Side-chain replacements in an antibody Fv against a bacterial HMA domain

The target is a bacterial HMA domain-containing protein: MFKSITFEVIGDQRLNCEKCEQRVTRLLTPLGGVRQVHAQAHDQRINVLFDTTAVEPAALAACLGEAGYETRVVG

The starting Fv, with each chain numbered sequentially: VH: QVQLVQSGAEVKKPGASVKVSCKAFGYTPGLKFMHWVRQAPGQGLEWVGWIFINYGDVRYAQKFQGRVTMTRDTSISTAYMELSRLRSDDTAVYYCAREDYYNRRYRGEYWGQGTMVTVSS VL: DIQMTQSPSSVSASVGDRVTIACQASQSVNYQLNWYQQRPGKAPQLLIYKASRLESGVPSRFSGSGSGTDFTLTINSLQPEDFATYYCQQKLDLPSTFGGGTKLEIK

All structures and binding effects described here come from computed models of the complex, and none has been measured.

1. With VH L31->I, predicted affinity is far lower. The leucine, in CDR-H1, rests on target A58, A59 and A62, while the variant yields no reliable model of the complex. Isoleucine is equally hydrophobic, so its branching next to the backbone may fit this flat helical patch poorly.

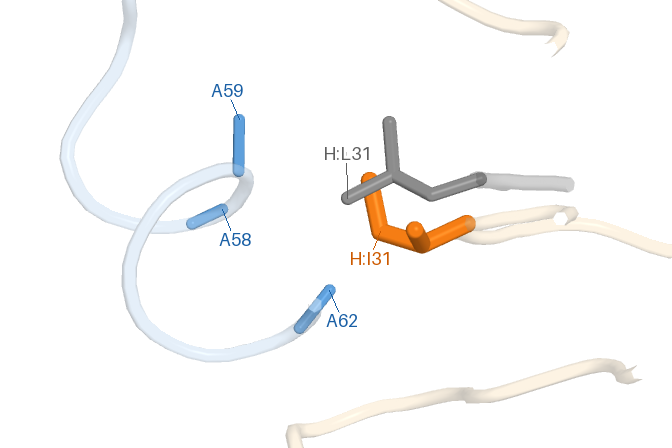
VH L31->I beside target A58, A59 and A62, with the old side chain in gray, the new one in orange and target residues in blue. Throughout, dashed lines are the polar contacts of just the one model drawn; the text goes by what most predictions agree on, which may be fewer bonds.

2. VL D93->E is predicted to be harmless but brings no gain, so aspartate stays. Both acids form a salt bridge from CDR-L3 to target R23, although only aspartate also packs against it. Preserving the charge appears to be enough here.

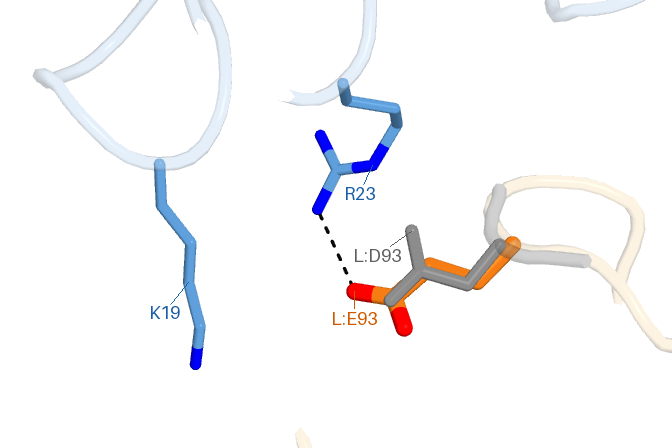
VL D93->E with target K19 and R23.

3. The calculation favors VH R104->G, and the variant becomes the parent sequence. Arginine in CDR-H3 lies against target A61, whereas glycine only grazes target A61, A62 and G65. The benefit may come from removing a bulky charged group that has no salt-bridge partner on the target, or from freeing the loop backbone.

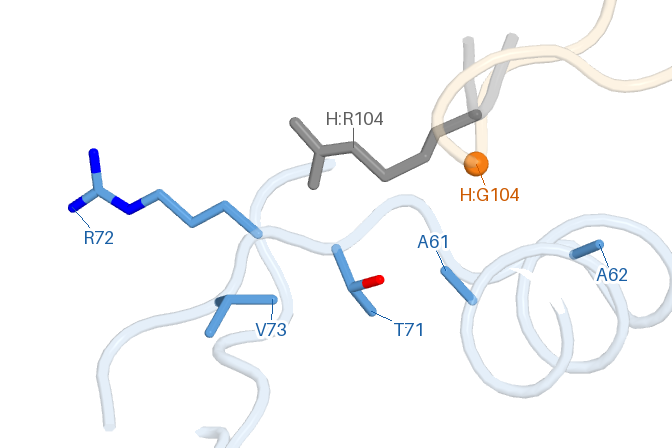
VH R104->G near target A61, A62, T71, R72 and V73.

4. VL N30->Q is predicted to be helpful and is carried forward. This CDR-L1 residue leans on target Q13 before and after the replacement. An extra methylene may let the amide sit more comfortably against the target loop, but the contacts show no clear cause.

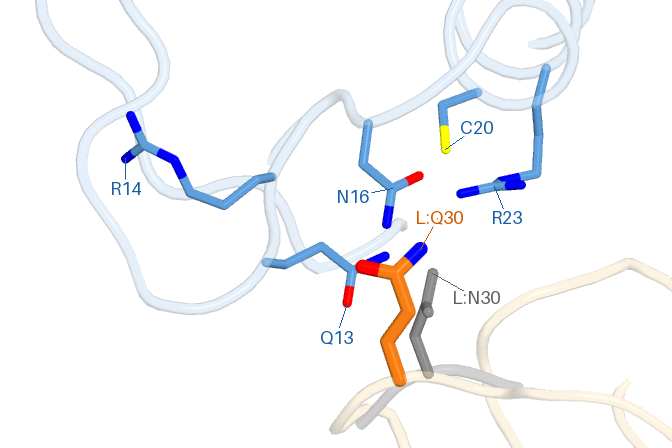
VL N30->Q among target Q13, R14, N16, C20 and R23.

5. VH F52->L is strongly disfavored by the calculation. The CDR-H2 phenylalanine covers a nonpolar patch made of target L31, A59 and C63, of which leucine merely brushes C63. The patch seems to need the reach and broad face of the ring as well as its hydrophobicity.

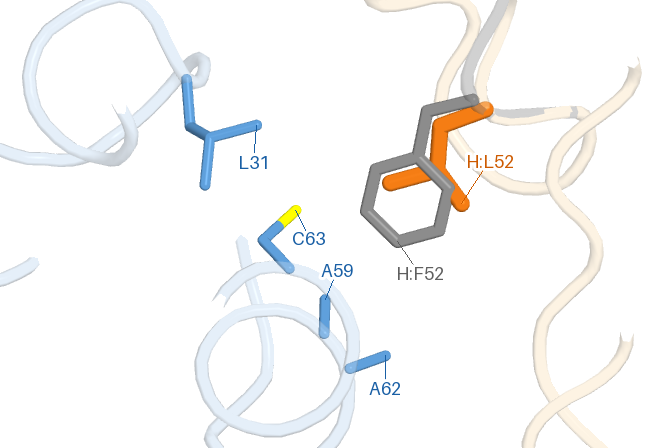
VH F52->L facing target L31, A59, A62 and C63.

6. For VL Q30->L, predicted affinity is much lower. Leucine nearly loses the contact that glutamine makes with target Q13. Elsewhere, VH W50 parts from target E66, VL K91 gains a salt bridge to that residue, and VL Q32 gains a hydrogen bond to target Q13. The polar target loop probably suits an amide better than a hydrocarbon.

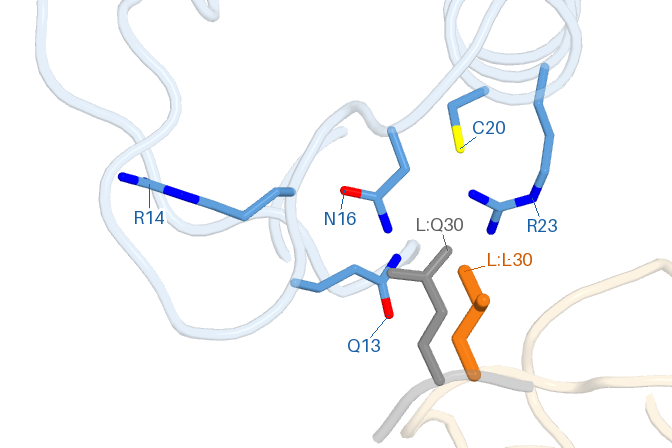
VL Q30->L among target Q13, R14, N16, C20 and R23.

7. The replacement VH Y55->N is predicted to be very harmful. Tyrosine in CDR-H2 lies over target V55 and A59, and with asparagine the Fv cannot be placed with confidence. A short polar side chain presumably cannot cover these nonpolar residues.

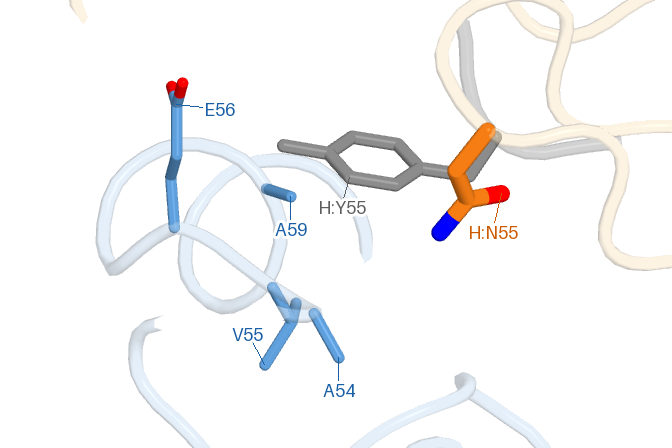
VH Y55->N beside target A54, V55, E56 and A59.

8. VL Q32->S gives much higher predicted affinity and enters the parent sequence. Glutamine in CDR-L1 presses against target Q13 and G68. Serine instead hydrogen-bonds to target Q13 through both backbone and side chain, and also to the backbone of target A67. Further hydrogen bonds join VL Q30 to target Y69, the VL Y31 backbone to target Q13, and VH Y55 to target E56, while VH L31 leaves target A62 and VH W50 leaves target E66. The smaller residue seems to let CDR-L1 settle where its polar groups find partners.

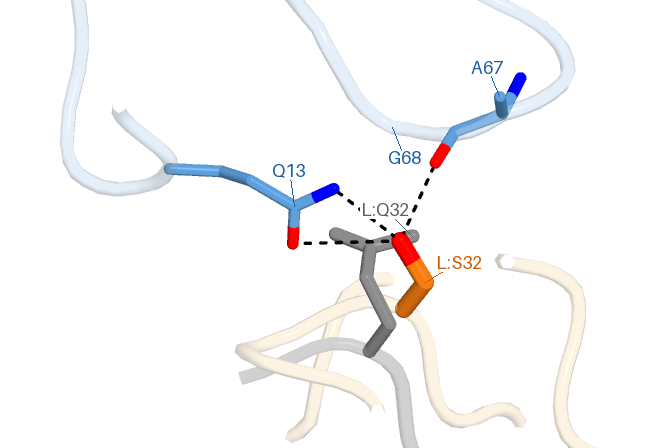
VL Q32->S with target Q13, A67 and G68.

9. Predicted affinity is essentially unchanged by VL R53->K, and arginine is kept. Its salt bridge from CDR-L2 to target E70 disappears, lysine finds no lasting partner, and VL K50 loses a hydrogen bond to the backbone of target G68. These interactions apparently contribute little.

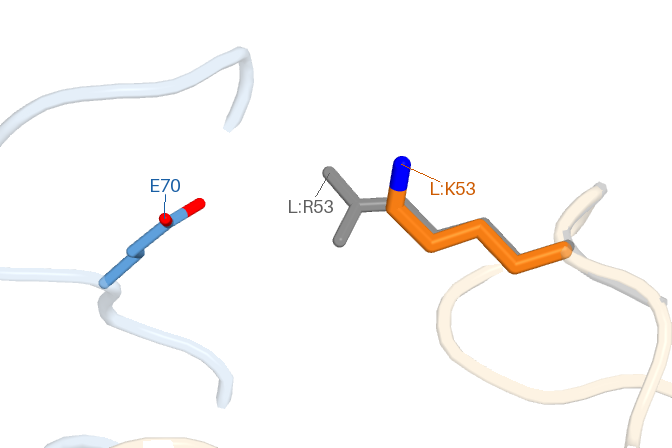
VL R53->K near target E70.

10. The calculation disfavors VL L92->E. Leucine in CDR-L3 sits against target R23 and Y69. Glutamate hydrogen-bonds to target Q13 and engages target R23 through a salt bridge and a backbone hydrogen bond. VH L31 regains target A62 and VH W50 regains target E66, but hydrogen bonds from VH Y55, VL Q27 and VL Q30 are lost. The new polar contacts may not repay the lost packing and the rearrangement.

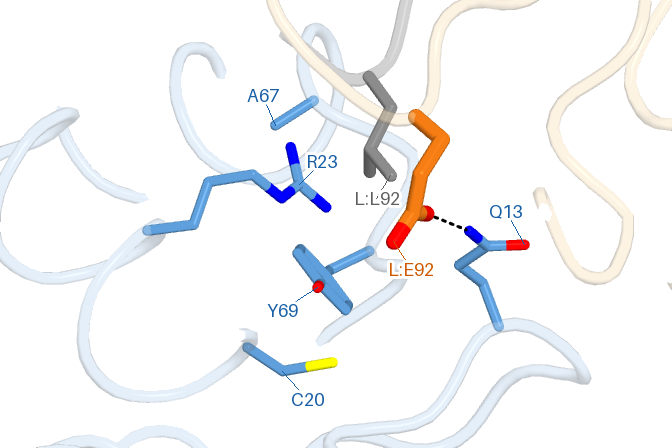
VL L92->E among target Q13, C20, R23, A67 and Y69.

11. VL L92->D is predicted to be neutral, so leucine remains. Aspartate also trades the leucine's packing for a hydrogen bond to target Q13 and a salt bridge to target R23. Shifts elsewhere resemble those with glutamate, although VH Y55 keeps its bond to target E56. The shorter acid may be easier to accommodate, but the contacts do not settle why the two differ.

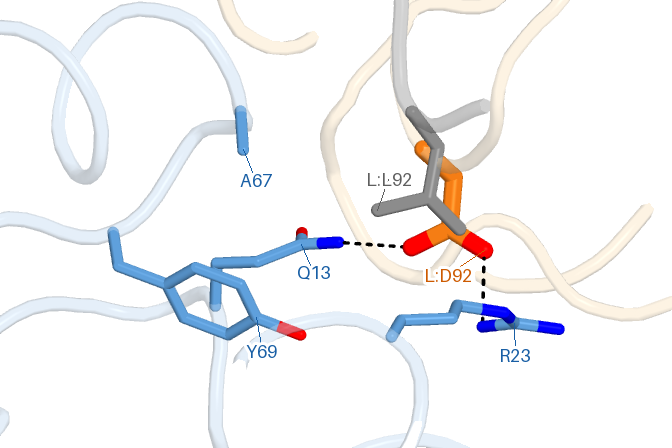
VL L92->D among target Q13, R23, A67 and Y69.

12. With VH L31->V, predicted affinity is about the same, and the parent sequence stands. Leucine's packing against target A58 and A59 gives way to glancing contact with target A59 and A62. The links from VH Y55 to target E56 and from VL D93 to target R26 also lapse. Valine branches next to the backbone too, so branching alone cannot explain the isoleucine result, which may reflect branching combined with greater bulk.

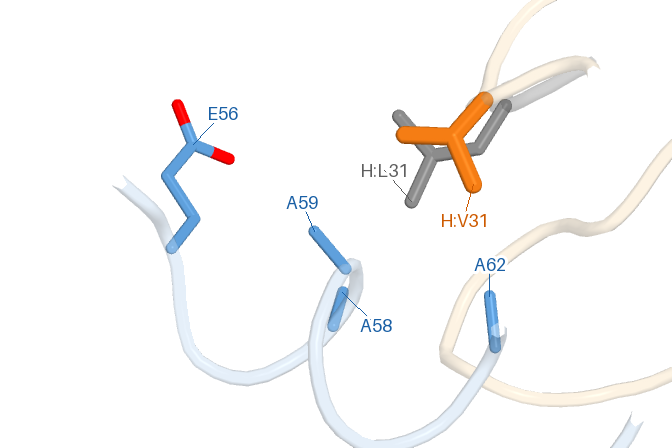
VH L31->V beside target E56, A58, A59 and A62.

13. The calculation is indifferent to VL Q27->Y, which is not retained. A hydrogen bond from CDR-L1 to target K19 becomes ring packing against the same lysine. Nearby, the VL V29 backbone gains a hydrogen bond to target Q13, while VL Q30, Y31 and S32 give up some of their contacts. Gains and losses seem to balance.

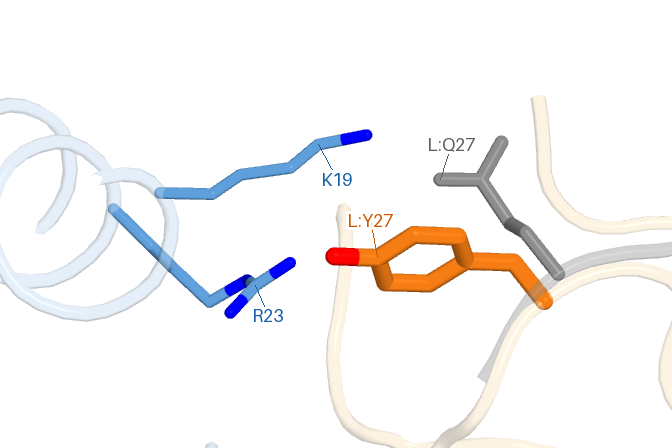
VL Q27->Y with target K19 and R23.

14. VL K91->R leaves predicted affinity about level, and lysine stays. Either base reaches from CDR-L3 to form a salt bridge with target E66, which probably accounts for the tolerance. The links from VL Q27 to target K19 and from VL D93 to target R26 drop out at no evident cost.

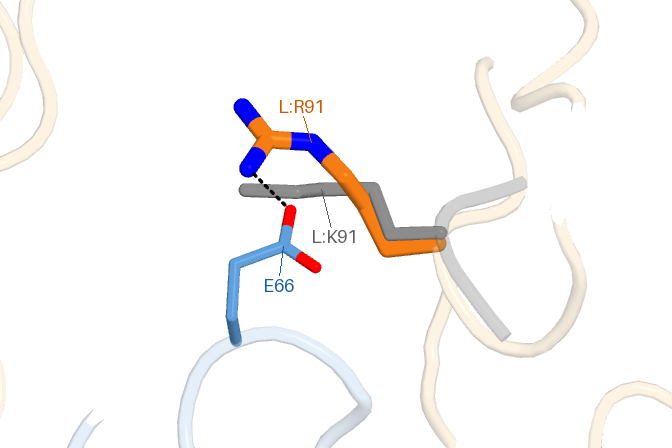
VL K91->R facing target E66.

15. Predicted affinity is far lower with VH F33->P. The CDR-H1 phenylalanine spans target A62, C63 and E66 along a helix, while proline reaches only E66. VH K32 picks up contacts, including a salt bridge to target E66, but VH F52 and VH Y101 lose part of their hold on the helix. Both the missing ring and proline's constrained backbone may be responsible.

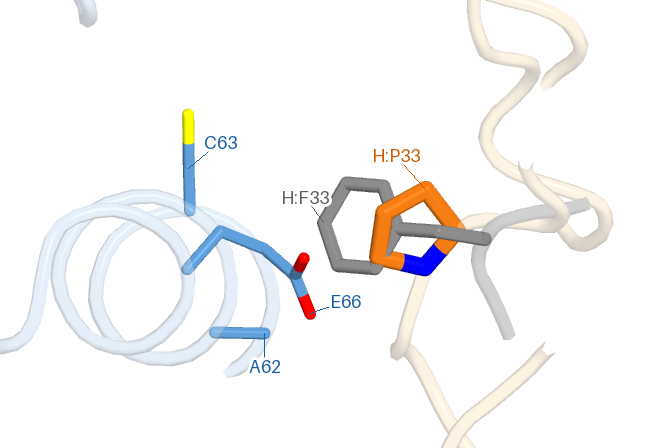
VH F33->P beside target A62, C63 and E66.

16. VL D93->Y is heavily disfavored by the calculation. In the parent sequence, aspartate pairs with target R23 and R26, whereas the variant has no dependable binding geometry. Loss of the negative charge is a likely cause, possibly compounded by the bulk of the ring.

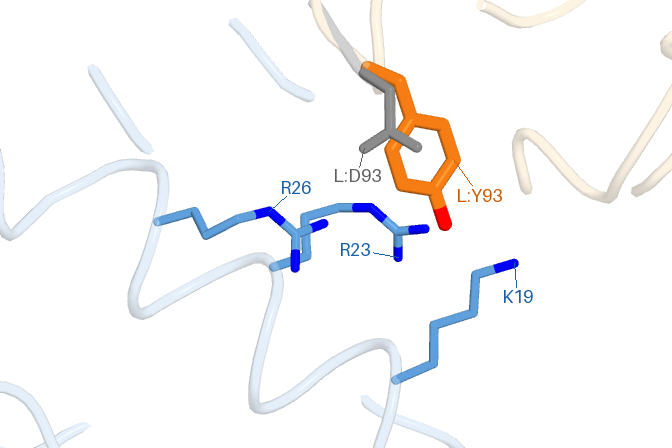
VL D93->Y laid onto the pose of the parent sequence, with target K19, R23 and R26.

17. VH F33->Y is predicted to be severely harmful. Phenylalanine fits against target A62, C63 and E66, but tyrosine gives no trustworthy complex to compare. Since the only addition is a hydroxyl, the ring tip may occupy a space with no room or partner for a polar group.

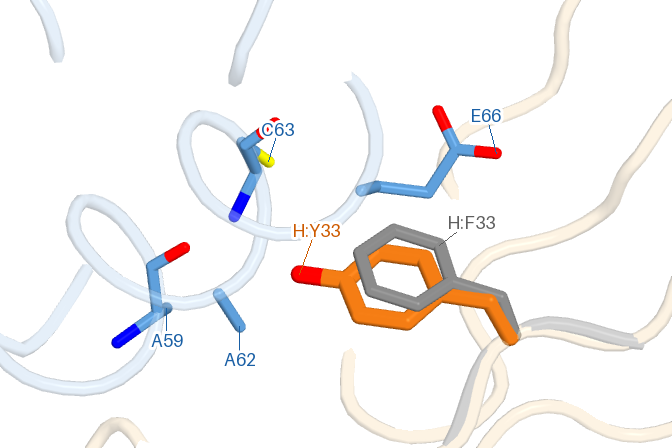
VH F33->Y laid onto the pose of the parent sequence, with target A59, A62, C63 and E66.

18. With VL D93->V, predicted affinity is much lower. Valine cannot reproduce the salt bridges to target R23 and R26, and the placement of the Fv becomes uncertain. A small and a large uncharged residue fare alike, while glutamate is tolerated in the starting sequence, which points to charge as the main requirement.

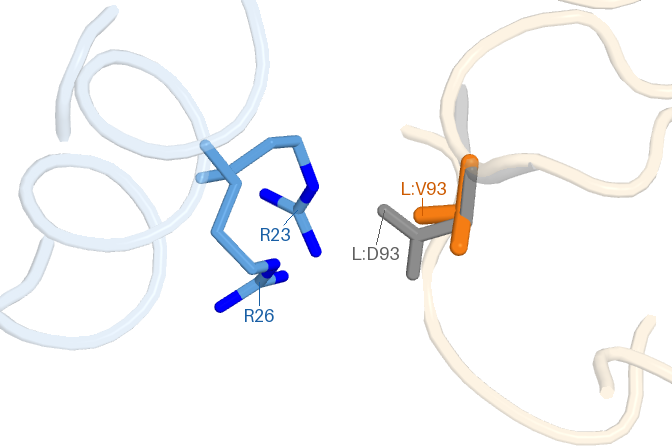
VL D93->V laid onto the pose of the parent sequence, with target R23 and R26.

The best of the series is variant 8, which combines VH R104->G, VL N30->Q and VL Q32->S. Its interface is modelled with confidence, and its predicted affinity is far higher than that of the starting Fv.

Its sequence is: VH: QVQLVQSGAEVKKPGASVKVSCKAFGYTPGLKFMHWVRQAPGQGLEWVGWIFINYGDVRYAQKFQGRVTMTRDTSISTAYMELSRLRSDDTAVYYCAREDYYNGRYRGEYWGQGTMVTVSS VL: DIQMTQSPSSVSASVGDRVTIACQASQSVQYSLNWYQQRPGKAPQLLIYKASRLESGVPSRFSGSGSGTDFTLTINSLQPEDFATYYCQQKLDLPSTFGGGTKLEIK

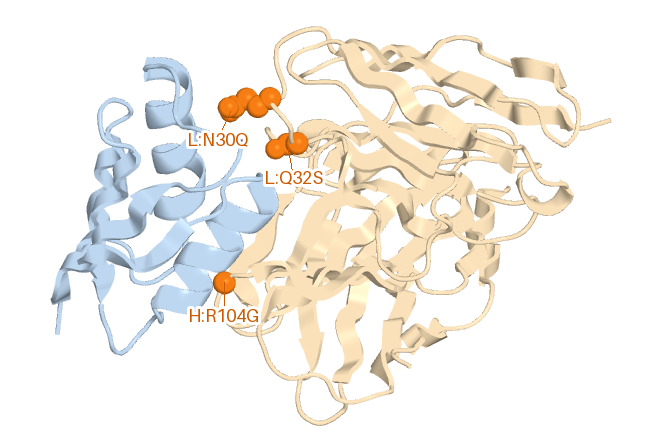
The whole final complex, with the target in pale blue, the Fv in pale orange and side chains that differ from the start as orange spheres.

Against this target, the predictions favor aromatic cover for the largely nonpolar surface around target L31, V55, A59, A62 and C63, supplied by VH F33, VH F52 and VH Y55. Beside these rings, they accept leucine or valine at VH 31 and prefer glycine to arginine at VH 104.

On the polar side, they favor glutamine at VL 30 and a small hydrogen-bonding serine at VL 32, both against target Q13, together with an acid at VL 93 facing target R23 and R26. Either lysine or arginine serves at VL 91, opposite target E66. There is also some latitude at VL 27 and VL 53, and VL 92 accepts leucine or aspartate.

The calculation argues against replacing the VH rings with smaller side chains, adding a hydroxyl to VH F33, removing the charge at VL 93, and placing isoleucine at VH 31, leucine at VL 30 or glutamate at VL 92. Neither chemical similarity nor an added salt bridge ensures that predicted affinity is preserved.